# An antibody Fv against an Asgard TusA family sulfurtransferase

The surface covered by the binder comprised two helices and the neighbouring loops of a TusA family sulfurtransferase from the Asgard group. The binder was an antibody Fv, with its heavy and light chains each numbered sequentially. All structures and binding outcomes were computed, not measured.

Target sequence: MSETPVKKLDCRGDQCPLPILKTKKEIQTIKIGEILEVWSTDPGSKEDFPRWAERTGNQLLKVEEKNGYWVYLIKRLK

Starting Fv: VH: DVQLVESGGGLVQPGGSRKLSCSASGFALSDSSNHWVRQAPEKGLEWVAYINKDGSYIYYADTVKGRFTISRDDPKNTLFLQMTSLRSEDTAMYYCVRTNSSMKSPYSYFWGQGTTLTVSS VL: DIVMTQATSSVPVTPGESVSISCRSSKSLFDIFFPPQIYWFLQRPGQSPQLLIYRTSNRASGVPDRFSGSGSGTAFTLTISRLEAEDVGVYYCMQTGVIPGTFGAGTKLELK

Structure prediction before any mutation:
Amino acid sequence: MSETPVKKLDCRGDQCPLPILKTKKEIQTIKIGEILEVWSTDPGSKEDFPRWAERTGNQLLKVEEKNGYWVYLIKRLK
Amino acid sequence: DVQLVESGGGLVQPGGSRKLSCSASGFALSDSSNHWVRQAPEKGLEWVAYINKDGSYIYYADTVKGRFTISRDDPKNTLFLQMTSLRSEDTAMYYCVRTNSSMKSPYSYFWGQGTTLTVSS
Amino acid sequence: DIVMTQATSSVPVTPGESVSISCRSSKSLFDIFFPPQIYWFLQRPGQSPQLLIYRTSNRASGVPDRFSGSGSGTAFTLTISRLEAEDVGVYYCMQTGVIPGTFGAGTKLELK
């Protein structure tokens, strides 16, 4: 099963709640089973995305730290 | 080196219109989120309008929705607040605010010095 | 809109004392965002507001450790230990977990 995202969302520079709000909107534009890649520089996103995925029934597959930002792979399940 | 300079305030009649400007230097407004926040003597701070770095998300306070429009001219590095149907309760100091978040400087807030709008008969 | 209430509008203070400032929200802010999105700003006389605390308890860059924040649910507190004369001004709490972000009315600290 490929973990290749079908769409990228750049939230670098955004502060809470915007990374979550952008992701909430953007994930509705991909199909169930597809993966959204989200970029963030908000350190709170490391706590927010796992909680948001759990609360909405979606799946956080991976959190990767790059130089200067975090990458979240979120699989749409609902 | 980083500056935000608001302008365009002054005295306006009720029902009138006014466009506030915020000129940025030392950084590009399109690399950050931008806000208008106002402060009336009796009401403290009130968040007025928001535009994110690529302009894809815009929000307004309910008190100004339908009357105020936030916009940005990226080539001129200038943020605007177009105000119409002004009311006496819009009298305030209006601040331009830049927000950004990075791993090194999380939750960065930079405020201009403000421009005063007075709405009076 | 979420109403943020700072019940105390003014507190006379003396340098060296510890002071706590309260802020309450009209709804619980313990939801998706954890810790709650409660920010504290200080506006010194004649200055623009300065961020002190974000996400309930995190100090902003350059803010001395005498400033601390706490709280959950609907009740939040900013505490200043060993207050200095430069700490006088108006303190605002703000929530940003629910758009639009909203401020409390402010609590003024002023020297006795």

Binder residues are marked heavy or light, and unmarked residues belong to the target. Each mutant was compared with the parent sequence, the best design at that point.

## CDR-H2 and the light-chain loops

The heavy Y57->F/P106->Q mutant looked like neither a better nor a worse predicted binder than the parent sequence. Without its hydroxyl, the heavy 57 ring still lay against L18 and K22, and it exchanged K25 for L21. Heavy Q106 only grazed P43, where the proline had rested. Neither the hydroxyl nor the proline appeared essential.

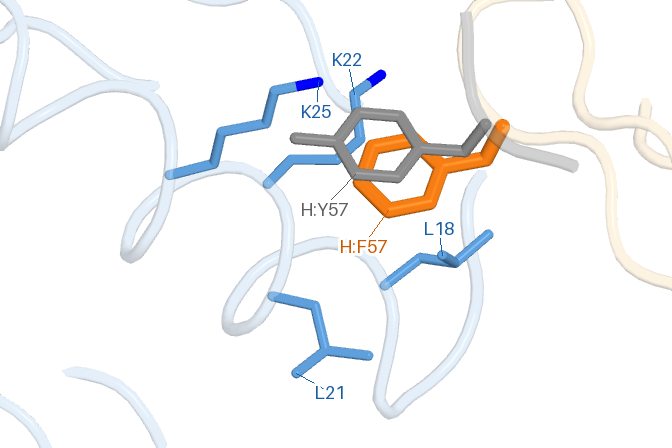
Heavy Y57->F beside L18, L21, K22 and K25, with the old side chain gray, the new one orange and target residues blue. Each close-up shows one of several predicted models, with close polar atoms joined by dashes; the text goes by what most predictions agree on, which may be fewer bonds.

Carrying heavy Y57->F/light R55->Q, the Fv was predicted to bind less readily. Heavy F57 again met L18 and K22. Light R55 in CDR-L2 had formed salt bridges with E47 and D48, which neutral glutamine could not replace. Since the phenylalanine had been tolerated in the previous mutant, the lost charge pairing was the likelier cause.

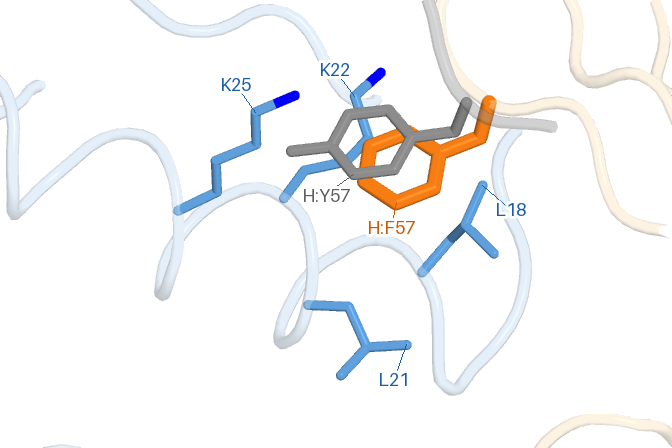
Heavy Y57->F with L18, L21, K22 and K25.

In the light F33->N/F34->L mutant, the modelled interaction was preserved. Light F33 had covered C16, P17, I20 and D48, whereas the asparagine only brushed W52 and T56. Light L34 left R51 for P17 and I20, perhaps compensating by taking over that hydrophobic patch. The starting design remained the parent sequence.

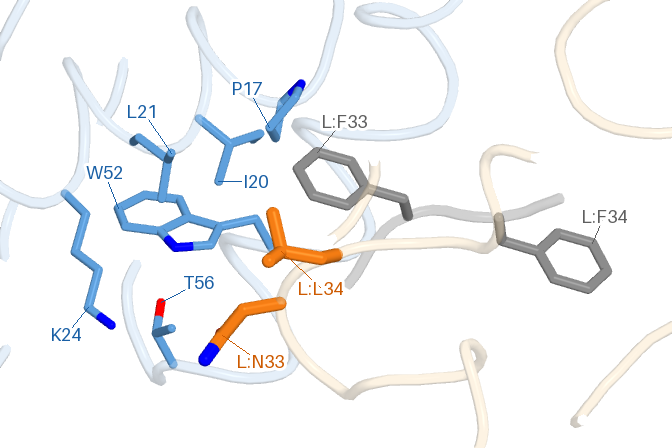
Light F33->N/F34->L near P17, I20 and W52, with the old binder laid onto the new pose.

## CDR-H3 and CDR-L1

The modelled complex suggested that heavy M103->P/light I32->P tightened binding greatly, and this mutant became the parent sequence. Heavy P103 kept the methionine's contacts with G68 and W70 but gave up E65 and Y69. The backbone hydrogen bond of light 32 moved from R51 to R55, and light F33 replaced it against W52. Contacts elsewhere were both gained and lost, leaving the size of the improvement unexplained. Proline may have stiffened either loop in a favourable shape, but the mutations were not tested separately.

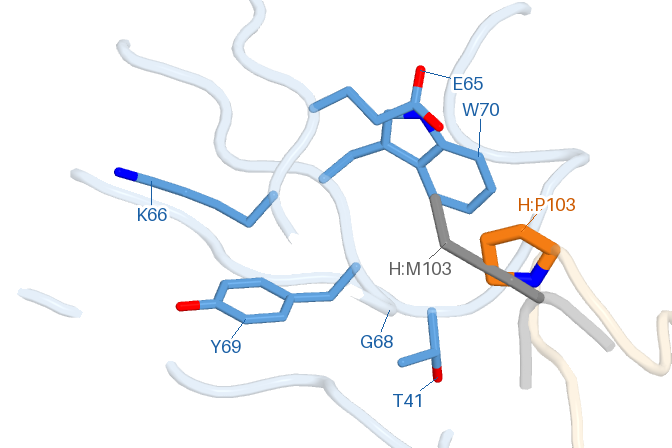
Heavy M103->P with T41, E65, G68, Y69 and W70.

With heavy T99->V/S102->D in place, the target was predicted to be engaged about as well as by the parent sequence. Heavy 99 stayed at the fringe of Q15. Heavy D102 lost the serine's backbone hydrogen bond with T41, apparently at little cost, and neither mutation was kept.

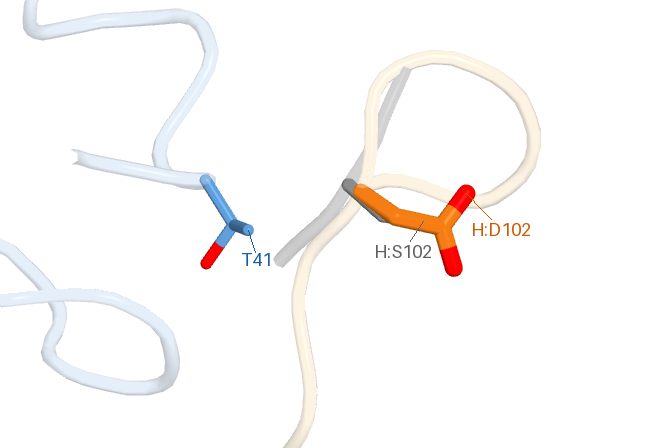
Heavy S102->D beside T41.

The heavy P106->G/light F33->D mutant looked like a better binder in the prediction, and both mutations were carried forward. Light F33 had lain among I20, W52, R55 and T56. The aspartate stayed against W52 and formed salt bridges with K24 and R55, a plausible gain between two basic side chains. Heavy G106 largely withdrew from P43, while heavy K53 gained a salt bridge with D10 and heavy S101 regained a backbone hydrogen bond with G13. Either mutation could have contributed.

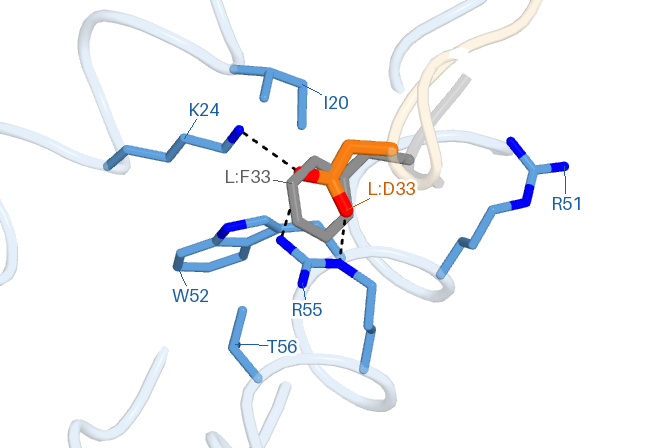
Light F33->D among I20, K24, W52, R55 and T56.

Given heavy G106->T/light D33->S, the Fv was expected to bind far less readily. Light S33 still touched W52 but lost the salt bridges with K24 and R55, supporting a role for the negative charge. Heavy T106 made no lasting contact, and CDR-H3 lost backbone hydrogen bonds with G13 and Q15, so a disturbed loop may have shared the blame.

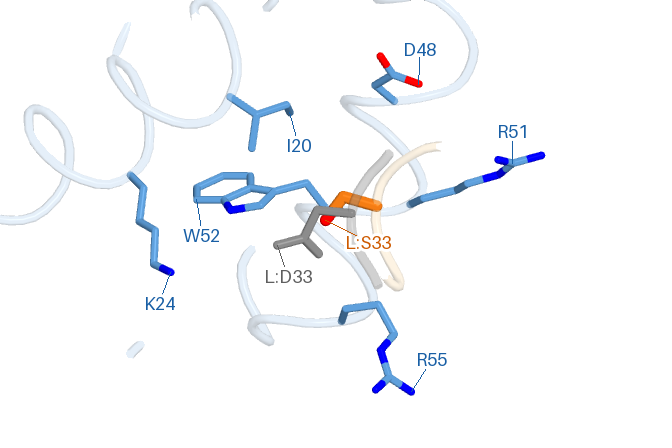
Light D33->S with K24, W52 and R55.

In the light D33->E/Q37->W mutant, the predicted interaction was greatly weakened. The longer glutamate still paired with K24 but lost R55 and W52. Light W37 touched C16 as the glutamine had, while light F34 lost its contact there. Charge alone may have been insufficient at light 33, or the bulky tryptophan may have crowded the site.

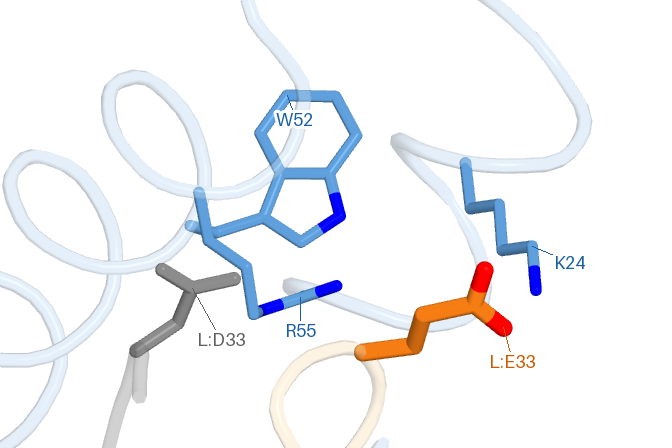
Light D33->E with K24, W52 and R55, the old binder laid onto the new pose.

## The Q15 loop and the surrounding rim

According to the modelled complex, heavy Y59->K/light Y39->H left binding essentially unchanged, and the parent sequence was retained. Heavy Y59 had only skimmed L18, and light Y39 had hydrogen-bonded to Q15. Neither replacement held a contact, suggesting that this particular bond to Q15 was dispensable.

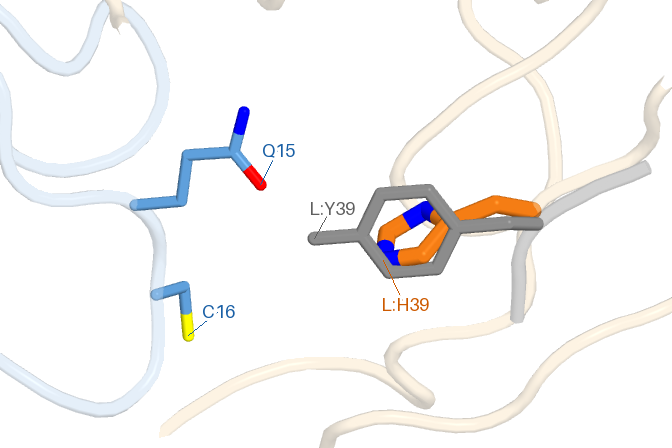
Light Y39->H near Q15 and C16.

With heavy S101->R/P103->Q in place, predicted engagement was poorer than for the parent sequence. Heavy S101 had fitted between G13, D14, T41 and D42. The arginine kept the backbone bond to T41 and reached Q15, but lost the hydrogen bonds to G13 and D14. Heavy Q103 added hydrogen bonds to E65 and G68, while heavy K53 lost D10. Excess bulk at heavy 101 was a possible cause, as was removal of the proline.

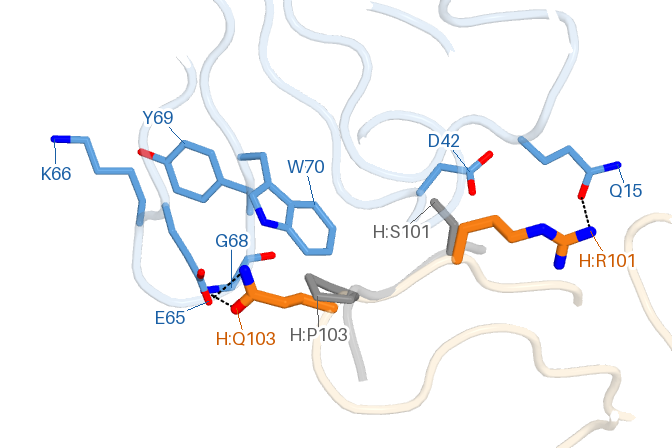
Heavy S101->R/P103->Q with Q15, D42, E65, G68 and W70.

The heavy S101->A/light G97->N mutant looked equivalent to the parent sequence in predicted binding and was not adopted. Alanine gave up the serine's side-chain hydrogen bonds to D14 and T41, yet kept the backbone bonds with G13 and T41 and the contact with D42. Light 97 remained marginal to P17. Small size therefore seemed more important than the hydroxyl at heavy 101.

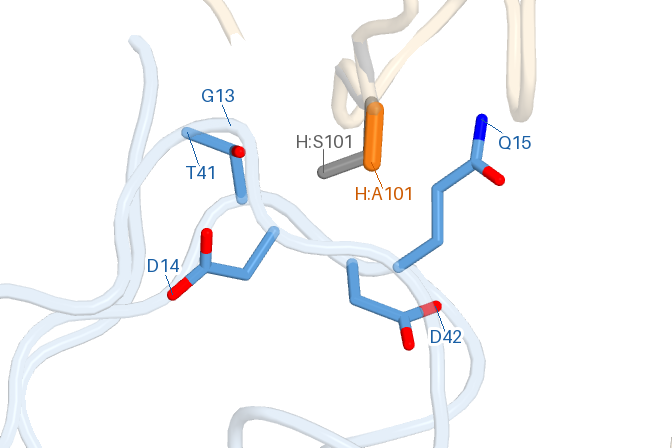
Heavy S101->A with G13, D14, Q15, T41 and D42.

Bearing heavy Y57->W/P103->I, the Fv was predicted to bind as before. The larger heavy W57 extended from K22 to L21 and K25. Heavy I103 retained T41, G68 and W70, adding Y69 and a backbone hydrogen bond with T41. The extra contacts brought no evident benefit, but they indicated that proline was not the only acceptable residue at heavy 103. The parent sequence stayed the same.

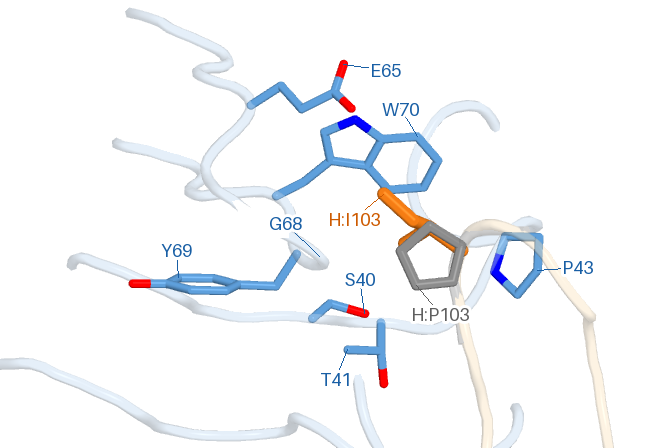
Heavy P103->I with T41, G68, Y69 and W70.

In the heavy Y50->A/Y107->M mutant, the computed interaction was weakened. Heavy A50 no longer reached L18. Heavy M107 lay against Q15 and P43 but could not reproduce the tyrosine's hydrogen bonds to D42 and the C16 backbone. Heavy K53 also lost D10 and R12. The loss of either tyrosine could have been responsible.

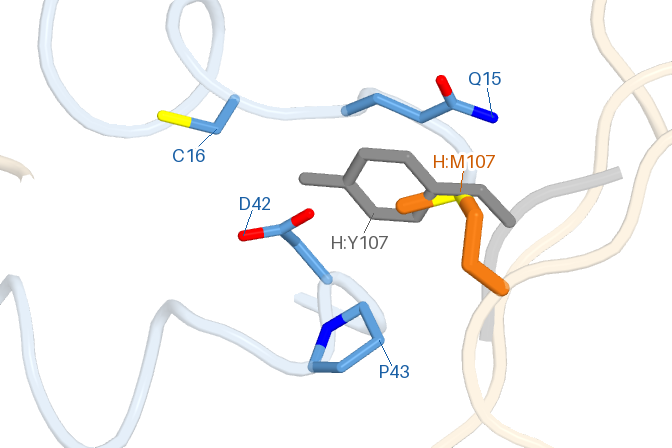
Heavy Y107->M with Q15, C16, D42 and P43.

The model indicated that light P32->F/G97->N did not appreciably alter binding, and neither mutation was kept. Light P32 had rested against R55, whereas the phenylalanine only grazed R51 and R55. Light N97 held no contact. New contacts from light P35 to E47 and light I99 to P17 may have offset the loss.

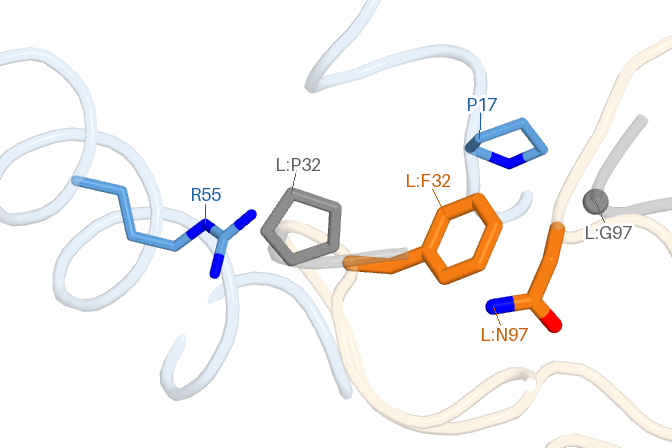
Light P32->F/G97->N with P17 and R55.

With heavy N100->V/S101->Y in place, the target was predicted to be engaged less well. Heavy V100 lost the backbone hydrogen bond to Q15. Heavy Y101 lay against D14 and Q15 and hydrogen-bonded to the latter but, like the arginine, lost G13. Heavy Y107, S108 and K53 lost their bonds to C16, Q15 and D10, respectively. A large residue at heavy 101 may again have displaced the loop, although the valine's effect was not separated.

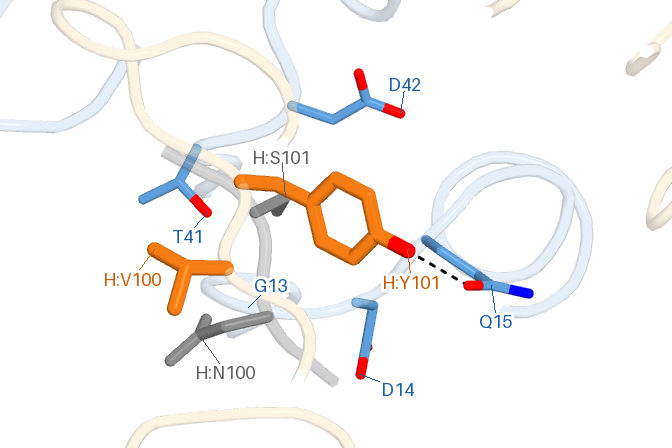
Heavy N100->V/S101->Y with G13, D14, Q15, T41 and D42.

## The interface as a whole

The best design combined heavy M103->P/P106->G with light I32->P/F33->D. It was predicted to bind far better than the starting Fv, with a confidently modelled interface.

Final Fv: VH: DVQLVESGGGLVQPGGSRKLSCSASGFALSDSSNHWVRQAPEKGLEWVAYINKDGSYIYYADTVKGRFTISRDDPKNTLFLQMTSLRSEDTAMYYCVRTNSSPKSGYSYFWGQGTTLTVSS VL: DIVMTQATSSVPVTPGESVSISCRSSKSLFDPDFPPQIYWFLQRPGQSPQLLIYRTSNRASGVPDRFSGSGSGTAFTLTISRLEAEDVGVYYCMQTGVIPGTFGAGTKLELK

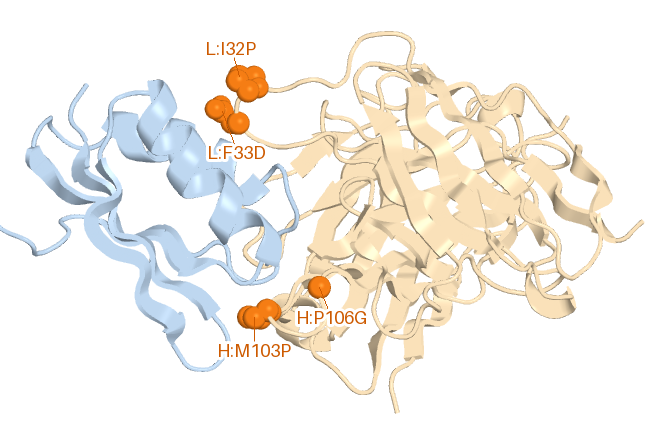
The final complex, with the target pale blue, the binder pale orange and side chains that differ from the start as orange spheres.

The predictions favored complementary charges on the target's helices: aspartate at light 33, between K24 and R55 and against W52, and arginine at light 55, facing E47 and D48. In the central loops, they favored a small serine or alanine at heavy 101, backbone hydrogen bonds from CDR-H3 to G13, Q15 and T41, and tyrosine at heavy 107 bridging C16 and D42. Heavy Y50 against L18 and heavy K53 paired with D10 completed the preferred arrangement.

The prolines at heavy 103 and light 32 came with the largest predicted gain, although isoleucine and phenylalanine, respectively, were later tolerated. Heavy 57 accepted each aromatic residue tried. Because mutations came in pairs, individual assignments remained inferences. On that basis, the predictions argued against neutralizing light R55, replacing light D33 with serine or glutamate, placing bulky residues at heavy 101 or light 37, and removing heavy Y50 and Y107 together.